The target is the endoribonuclease YoeB: MPKKKILFYSSGFEDYTYWQTNDKTVLKKINKLIKSIMIDGANEGIGKPEKLLGNYTGCYSRRITHEHRLVYKIEDDSICILQCRFHYKR

The starting nanobody, numbered sequentially along its chain: EVQLLESGGGEVQPGGSLRLSCAASGFTVGDNMMSWYRQAPGKQREWVSVIFPNGITNYAESVKGRFTISRDNAKNTLYLQMSSLRAEDTAVYYCVRWEFIDTDDDLYPVLYWGQGTLVTVKP

This is the structural model for those sequences.
Amino acid sequence: MPKKKILFYSSGFEDYTYWQTNDKTVLKKINKLIKSIMIDGANEGIGKPEKLLGNYTGCYSRRITHEHRLVYKIEDDSICILQCRFHYKR
Amino acid sequence: EVQLLESGGGEVQPGGSLRLSCAASGFTVGDNMMSWYRQAPGKQREWVSVIFPNGITNYAESVKGRFTISRDNAKNTLYLQMSSLRAEDTAVYYCVRWEFIDTDDDLYPVLYWGQGTLVTVKP
Repeated sequence: MPKKKILFYSSGFEDYTYWQTNDKTVLKKINKLIKSIMIDGANEGIGKPEKLLGNYTGCYSRRITHEHRLVYKIEDDSICILQCRFHYKR
Repeated sequence: EVQLLESGGGEVQPGGSLRLSCAASGFTVGDNMMSWYRQAPGKQREWVSVIFPNGITNYAESVKGRFTISRDNAKNTLYLQMSSLRAEDTAVYYCVRWEFIDTDDDLYPVLYWGQGTLVTVKP
């Protein structure tokens, strides 16, 4: 079975590249969370996965640090990263 | 051996158009997440656009509606069509291949960069 692919929305890609330049430790944590999504699915695994509601219905979050969240959803055969810096607005 | 060779840069007037090309070898463009980055004088490299293997594209807000990323898999070539160019678009533009390395322990990207092609938009 092929593993799910990684896609980014514009804001998610901007956040990811920000971490590549500014803090590789945070980037490594983000990568471990993405790998956990691949292995464990959207709502299980590391980072305290949480199903989101309201404006983010269909999305999930995981904790990167106290200040930062990984927000994502699963579409077809892809993990779509919406953001990975700061908290999302409810 | 992975190689990325950009071409098509040059001088252009504001409002003008250019098409950048990136000839690739050592991998198949259509199977890879491919992107364009740019670096203006005195600034950090910034992402411009990305195309995924399934054909989905995304753009930085500053270029949305003016730039179009595309590829020709038969020629193994990535393109960036730029229109409505502005002085702030002056930069060296880089073709970039993303490869996510998935090991038992880690997942991480490796980015392969071309040499760059200079685009100058005259004031």

All structures and binding changes described here are computational predictions, not experimental observations.

## Variant 1: F52Y

F52Y yields a binder predicted to grip the target about as firmly as its parent, the starting design. In CDR2, F52 lies against target L7 and F8. Tyrosine keeps both contacts and adds a hydrogen bond to the F8 backbone, while binder I56 reaches target L7 and binder D102 forms a salt bridge with target K3. These additions bring no clear benefit, and the parent stays.

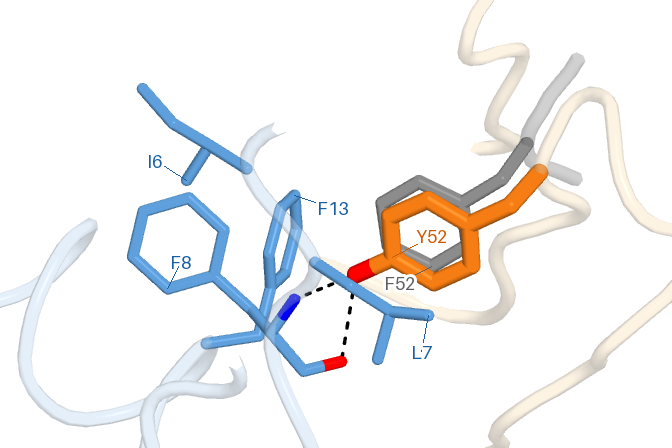
F52Y beside target I6, L7, F8 and F13, with the old side chain gray, the new one orange and the target's residues blue. The close-ups each come from a single predicted structure, whose polar contacts are dashed; the text goes by what most predictions agree on, which may be fewer bonds.

## Variant 2: L111S

According to the prediction, L111S makes the binder worse at holding the target. The CDR3 leucine only grazes target Q20, yet with serine the binder has no reliably modelled placement. So slight a contact hardly explains this; the leucine may instead support the loop's shape. The swap is dropped.

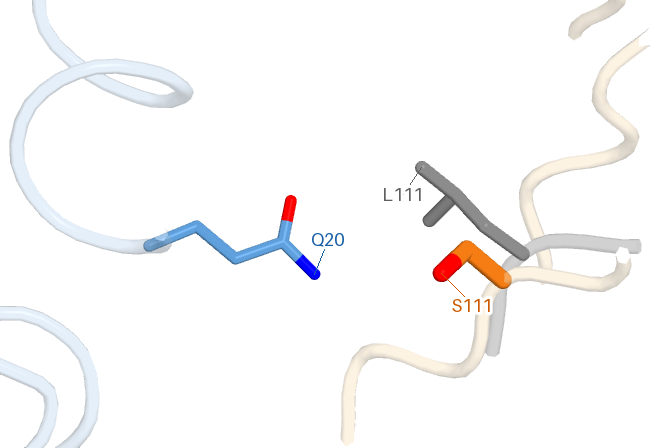
L111S near target Q20.

## Variant 3: M33L and P109A

Modelling places M33L with P109A below the parent, and neither is kept. In the parent, M33 of CDR1 rests on target F8 and F13, and P109 of CDR3 on target Y16. The new complex is too uncertain to interpret. Either swap could disturb the fit against these aromatic rings.

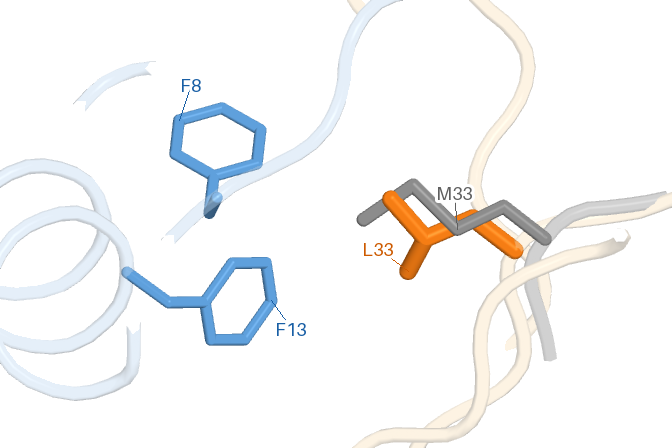
M33L beside target F8 and F13.

## Variant 4: Y108T

By the model's reckoning, the Y108T variant is a weaker binder than the parent. Y108 in CDR3 makes only glancing contact with target N31, and threonine leaves no dependable picture of the complex. The contacts offer no explanation, though a small, branched side chain may suit the loop poorly. Tyrosine stays.

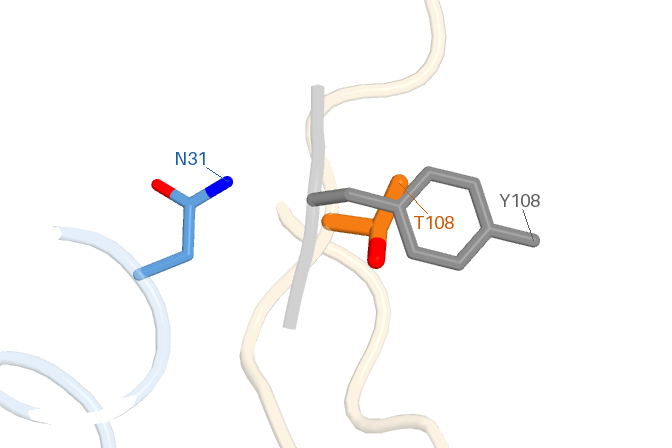
Y108T near target N31.

## Variant 5: L107F

The L107F variant's predicted affinity is about the same as the parent's. L107 in CDR3 sits against target I34 and K35 and makes a backbone hydrogen bond to target N31. Phenylalanine loses that bond but extends the packing to target I6, N31 and M38, while binder F100 loses contact with I6. Gains and losses may cancel, and leucine is retained.

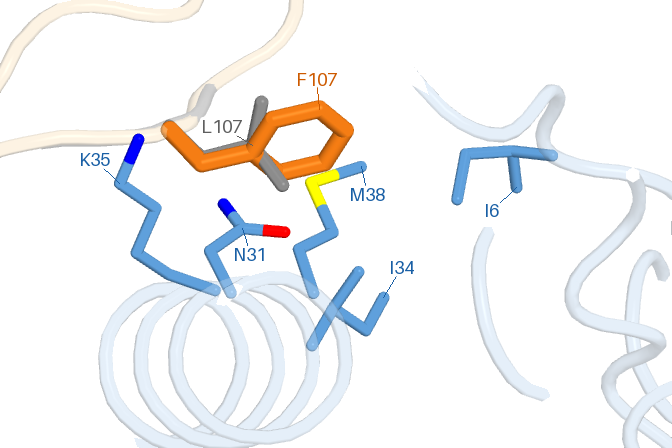
L107F among target I6, N31, I34, K35 and M38.

## Variant 6: D104I

Computationally, the nanobody carrying D104I binds comparably to the parent. Aspartate and isoleucine alike only brush target K35, which suggests that this CDR3 position gains little from either charge or hydrophobic bulk. The parent is unchanged.

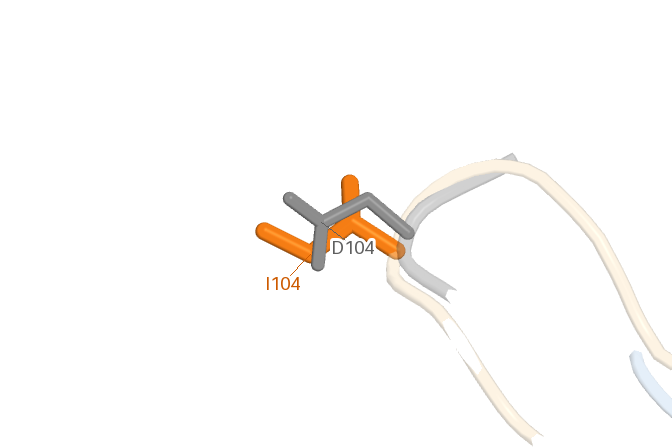
D104I, with no target residue close enough to be drawn.

## Variant 7: M33I

M33I gives a binder expected to hold the target about as firmly as the parent does. Isoleucine gives up methionine's packing against target F8 and F13 and merely skims target I6. Binder F52 picks up F13, perhaps compensating. Binder D102 also gains a salt bridge to target K3, while binder L107 loses its hydrogen bond to target N31. The swap is not adopted here.

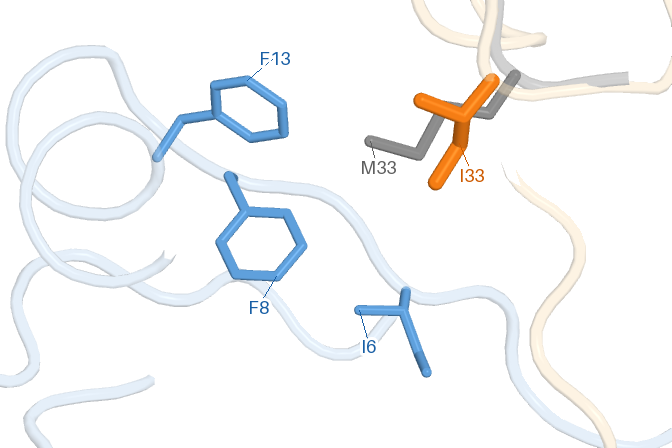
M33I near target I6, F8 and F13.

## Variant 8: N58L

The prediction is that N58L makes the binder far better at holding the target. N58 in CDR2 offers a hydrogen bond to the backbone of target F8, whereas leucine lies against target Y9, S10 and F13. Covering this largely aromatic patch is plausibly worth more than the polar bond it replaces.

Elsewhere, framework W47 reaches target T17. Binder D102 gains the salt bridge to target K3 and binder L107 loses its bond to target N31, but both shifts also occur in variant 7 without benefit. The N58L variant becomes the parent.

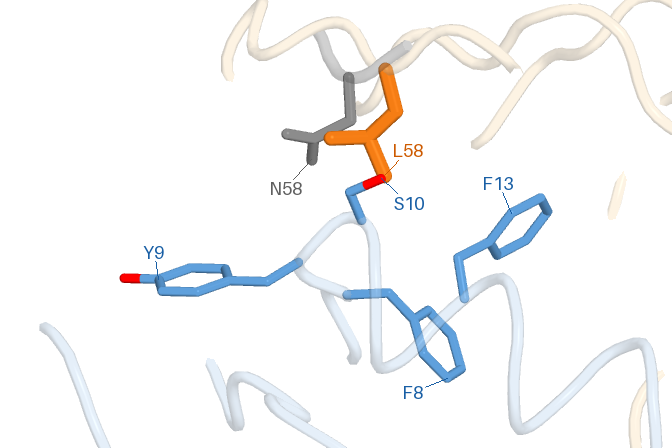
N58L beside target F8, Y9, S10 and F13.

## Variant 9: F52N

The model ranks F52N above the parent. Asparagine keeps the contact with target L7 and trades packing against target F8 for a hydrogen bond to its backbone. Nearby, binder P53 meets target K5 and binder I56 meets target Y9, while binder W47 leaves target T17.

Tyrosine also bonds to that backbone in variant 1, without gain, so the bond alone is an unlikely explanation. A smaller side chain may let CDR2 settle better along the target's strand, at least with L58 present. F52N is carried forward.

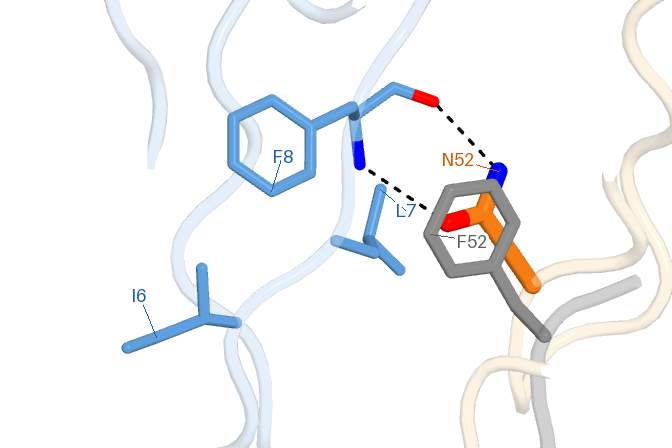
F52N beside target I6, L7 and F8.

## Variant 10: P109D

As modelled, the P109D variant is a weaker binder than the parent. Aspartate preserves proline's contact with target Y16 and adds hydrogen bonds to target Y16, Q20 and N31. Binder L107 gains packing against target N31 but loses target I6. The new bonds may not repay the cost of partly burying a charge and giving up proline's rigidity. Proline stays.

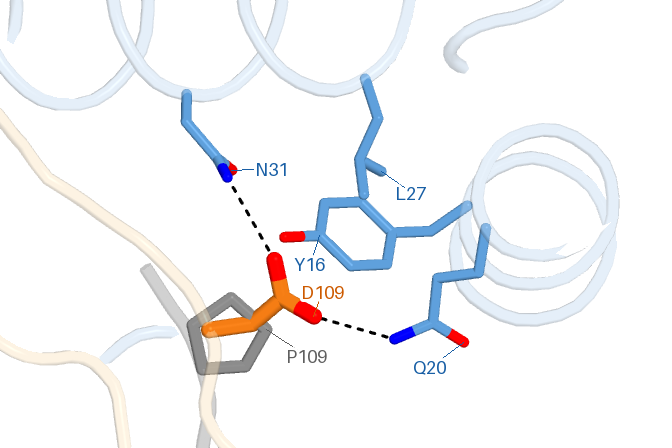
P109D among target Y16, Q20, L27 and N31.

## Variant 11: F100Q and D102V

With F100Q and D102V together, predicted affinity is far lower than the parent's. In CDR3, F100 spans target I6, F8 and Y16, while glutamine reaches only I6. Valine touches target K3 and K35 but cannot replace the salt bridges that D102 makes to both. Binder P109 also loses target Y16. Lost aromatic packing and lost charge pairing could each contribute, and both swaps are discarded.

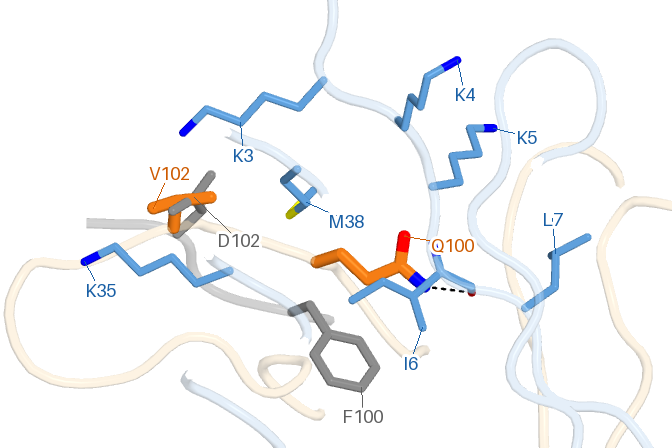
F100Q and D102V with nearby target residues, including K3, I6, K35 and M38.

## Variant 12: M33I and T57A

In the computation, the nanobody carrying M33I and T57A binds more favorably than the parent. I33 keeps methionine's contact with target F8 but not F13. Position 57 in CDR2 has no persistent target contact before or after. Around them, binder N54 trades packing against target L7 for a hydrogen bond to target Y9, and binder P53 moves from target K5 to L7. Binder W98 gains target F8, while binder L58 loses target S10.

M33I alone is neutral in the starting design, so the gain could come from T57A, from the pair, or from isoleucine suiting the altered CDR2. Both swaps enter the parent.

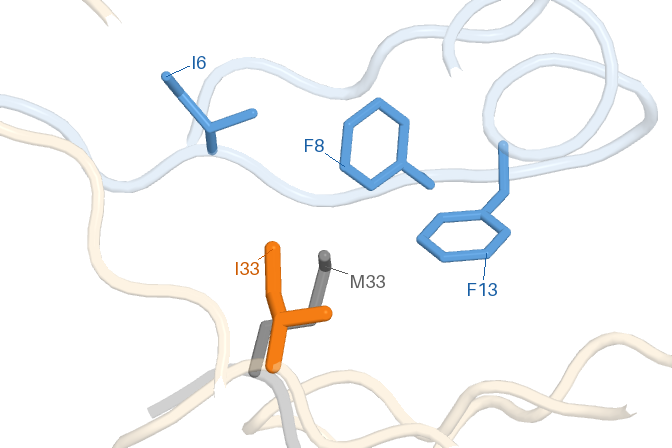
M33I beside target I6, F8 and F13.

## Variant 13: N54Y and F100Y

N54Y with F100Y yields a binder predicted to grip far less firmly than the parent. No trustworthy arrangement of the complex emerges, so only the old contacts offer clues. A bulky ring could disrupt the bond between binder N54 and target Y9, and a hydroxyl on binder F100 may fit poorly among target I6, F8 and Y16. Neither effect is isolated, and neither swap is kept.

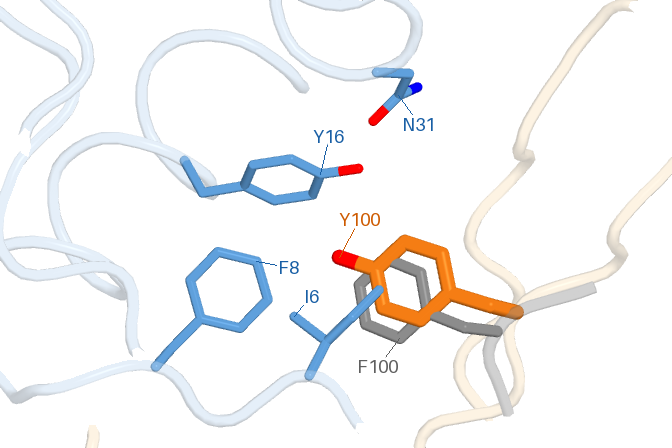
F100Y among target I6, F8, Y16 and N31.

## Variant 14: N52F and L107F

According to the model, N52F with L107F makes the binder far worse at holding the target. F52 regains packing against target F8 but forfeits the bond to its backbone. Binder N54 loses its bond to target Y9, and binder I33 leaves F8. F107 covers much the same surface as leucine, without the backbone bond to target N31. Variants 5 and 9 point to N52F as the likelier cause, though their parents differ from this one. The pair is dropped.

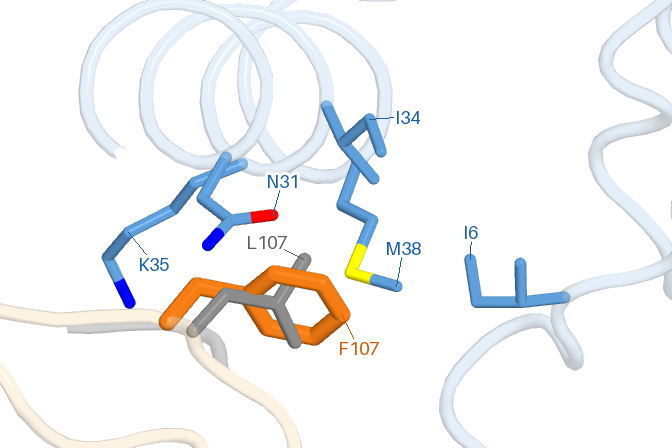
L107F beside target I6, N31, I34, K35 and M38.

## Variant 15: N52F and D106E

The prediction puts N52F with D106E far below the parent. In CDR3, D106 scarcely meets target K35, whereas the longer glutamate lies along target K28, N31 and K32 and forms a salt bridge with K28. However, CDR2 again loses its hydrogen bonds to the target's F8 backbone and Y9. The repeated pattern implicates N52F, although D106E is untested alone. The parent stands.

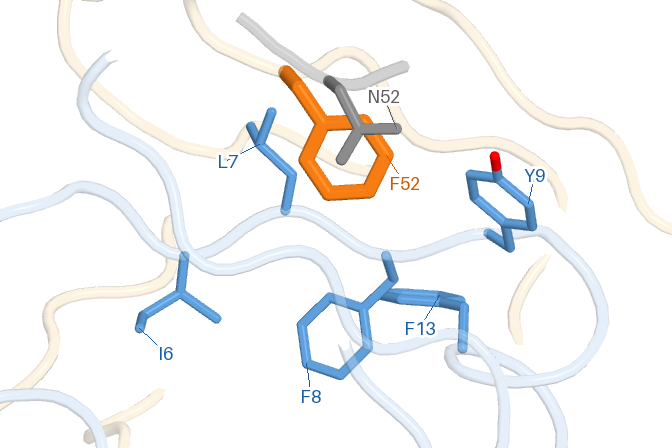
N52F beside target I6, L7, F8, Y9 and F13.

## Variant 16: L58V

By the model's estimate, the L58V variant is about as good a binder as the parent. Leucine here touches target F8 and Y9, and the shorter valine retains only Y9. Hydrophobic character seems to matter more at this position than exact reach. Leucine is kept.

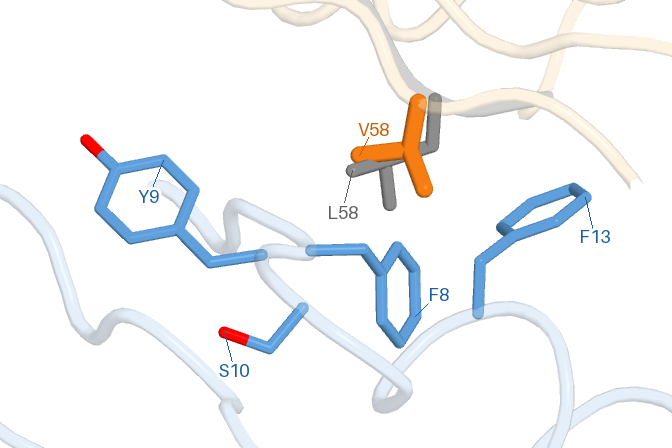
L58V near target F8, Y9, S10 and F13.

## Variant 17: S35R and T103P

The expected affinity with S35R and T103P is far lower than the parent's. S35 in CDR1 hardly reaches target F13, while arginine presses against it, bringing charge to a hydrophobic surface. In CDR3, proline removes the backbone hydrogen bond from T103 to target K35 and makes no lasting contact of its own. Binder L58 also loses target F8, and binder W98 loses target T17. Crowding or a distorted loop could be responsible, and both swaps are rejected.

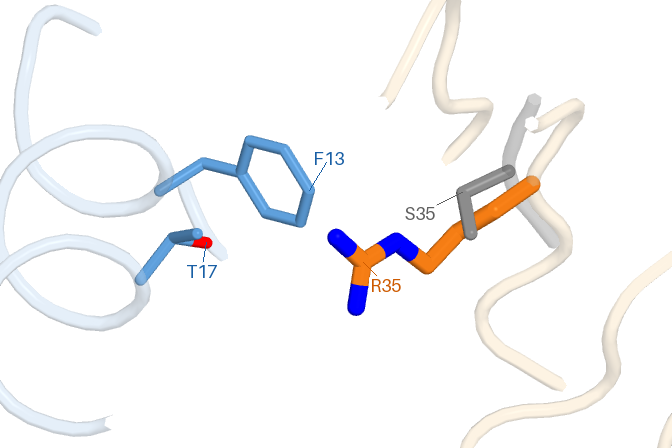
S35R beside target F13 and T17.

## Variant 18: Y108K

Computationally, the Y108K variant binds on a par with the parent. Lysine, like tyrosine, only grazes target N31. Binder D104 gains a backbone hydrogen bond to target K35, and binder D105 a salt bridge to target K28. In exchange, binder F100 leaves target Y16 and binder L107 loses its bond to N31. Position 108 thus appears not to need a ring, despite the result with threonine. The parent is retained.

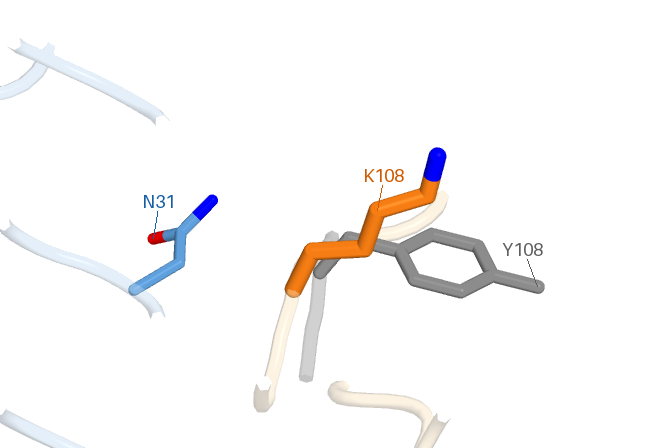
Y108K near target N31.

## The resulting design

The best design is variant 12, which carries M33I, F52N, T57A and N58L. It is predicted to bind far better than the starting nanobody, and its interface is modelled with confidence.

Its sequence: EVQLLESGGGEVQPGGSLRLSCAASGFTVGDNIMSWYRQAPGKQREWVSVINPNGIALYAESVKGRFTISRDNAKNTLYLQMSSLRAEDTAVYYCVRWEFIDTDDDLYPVLYWGQGTLVTVKP

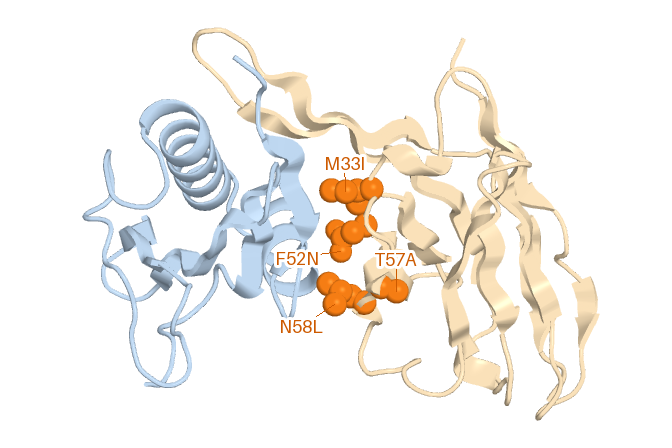
The whole final complex, with the target pale blue, the binder pale orange and the side chains that differ from the start as orange spheres.

## What the predictions favor

Along target L7, F8 and Y9, the predictions favor a CDR2 that combines compact polar residues with hydrophobic cover. Binder position 58 prefers an aliphatic side chain, either leucine or valine. Asparagines at 52 and 54 bond to the target's F8 backbone and Y9, with binder P53 and I56 packed alongside.

Binder I33, W47, V50, W98, F100 and P109 cover the aromatic surface formed by target F8, F13 and Y16, and are best kept nonpolar. At the target helix bearing N31, I34 and K35, the favored binder has leucine or phenylalanine at 107, an aspartate at 102 to pair with K35, and a backbone at 103 that can bond to it.

The predictions argue against restoring phenylalanine at binder position 52, or placing aspartate at 109, threonine at 108 or serine at 111, even though the last two sites make little contact. Swaps at 35, 54, 100, 102 and 103 deserve caution, although their losses come only from pairs. Extra hydrogen bonds or salt bridges alone do not reliably improve predicted binding to this target.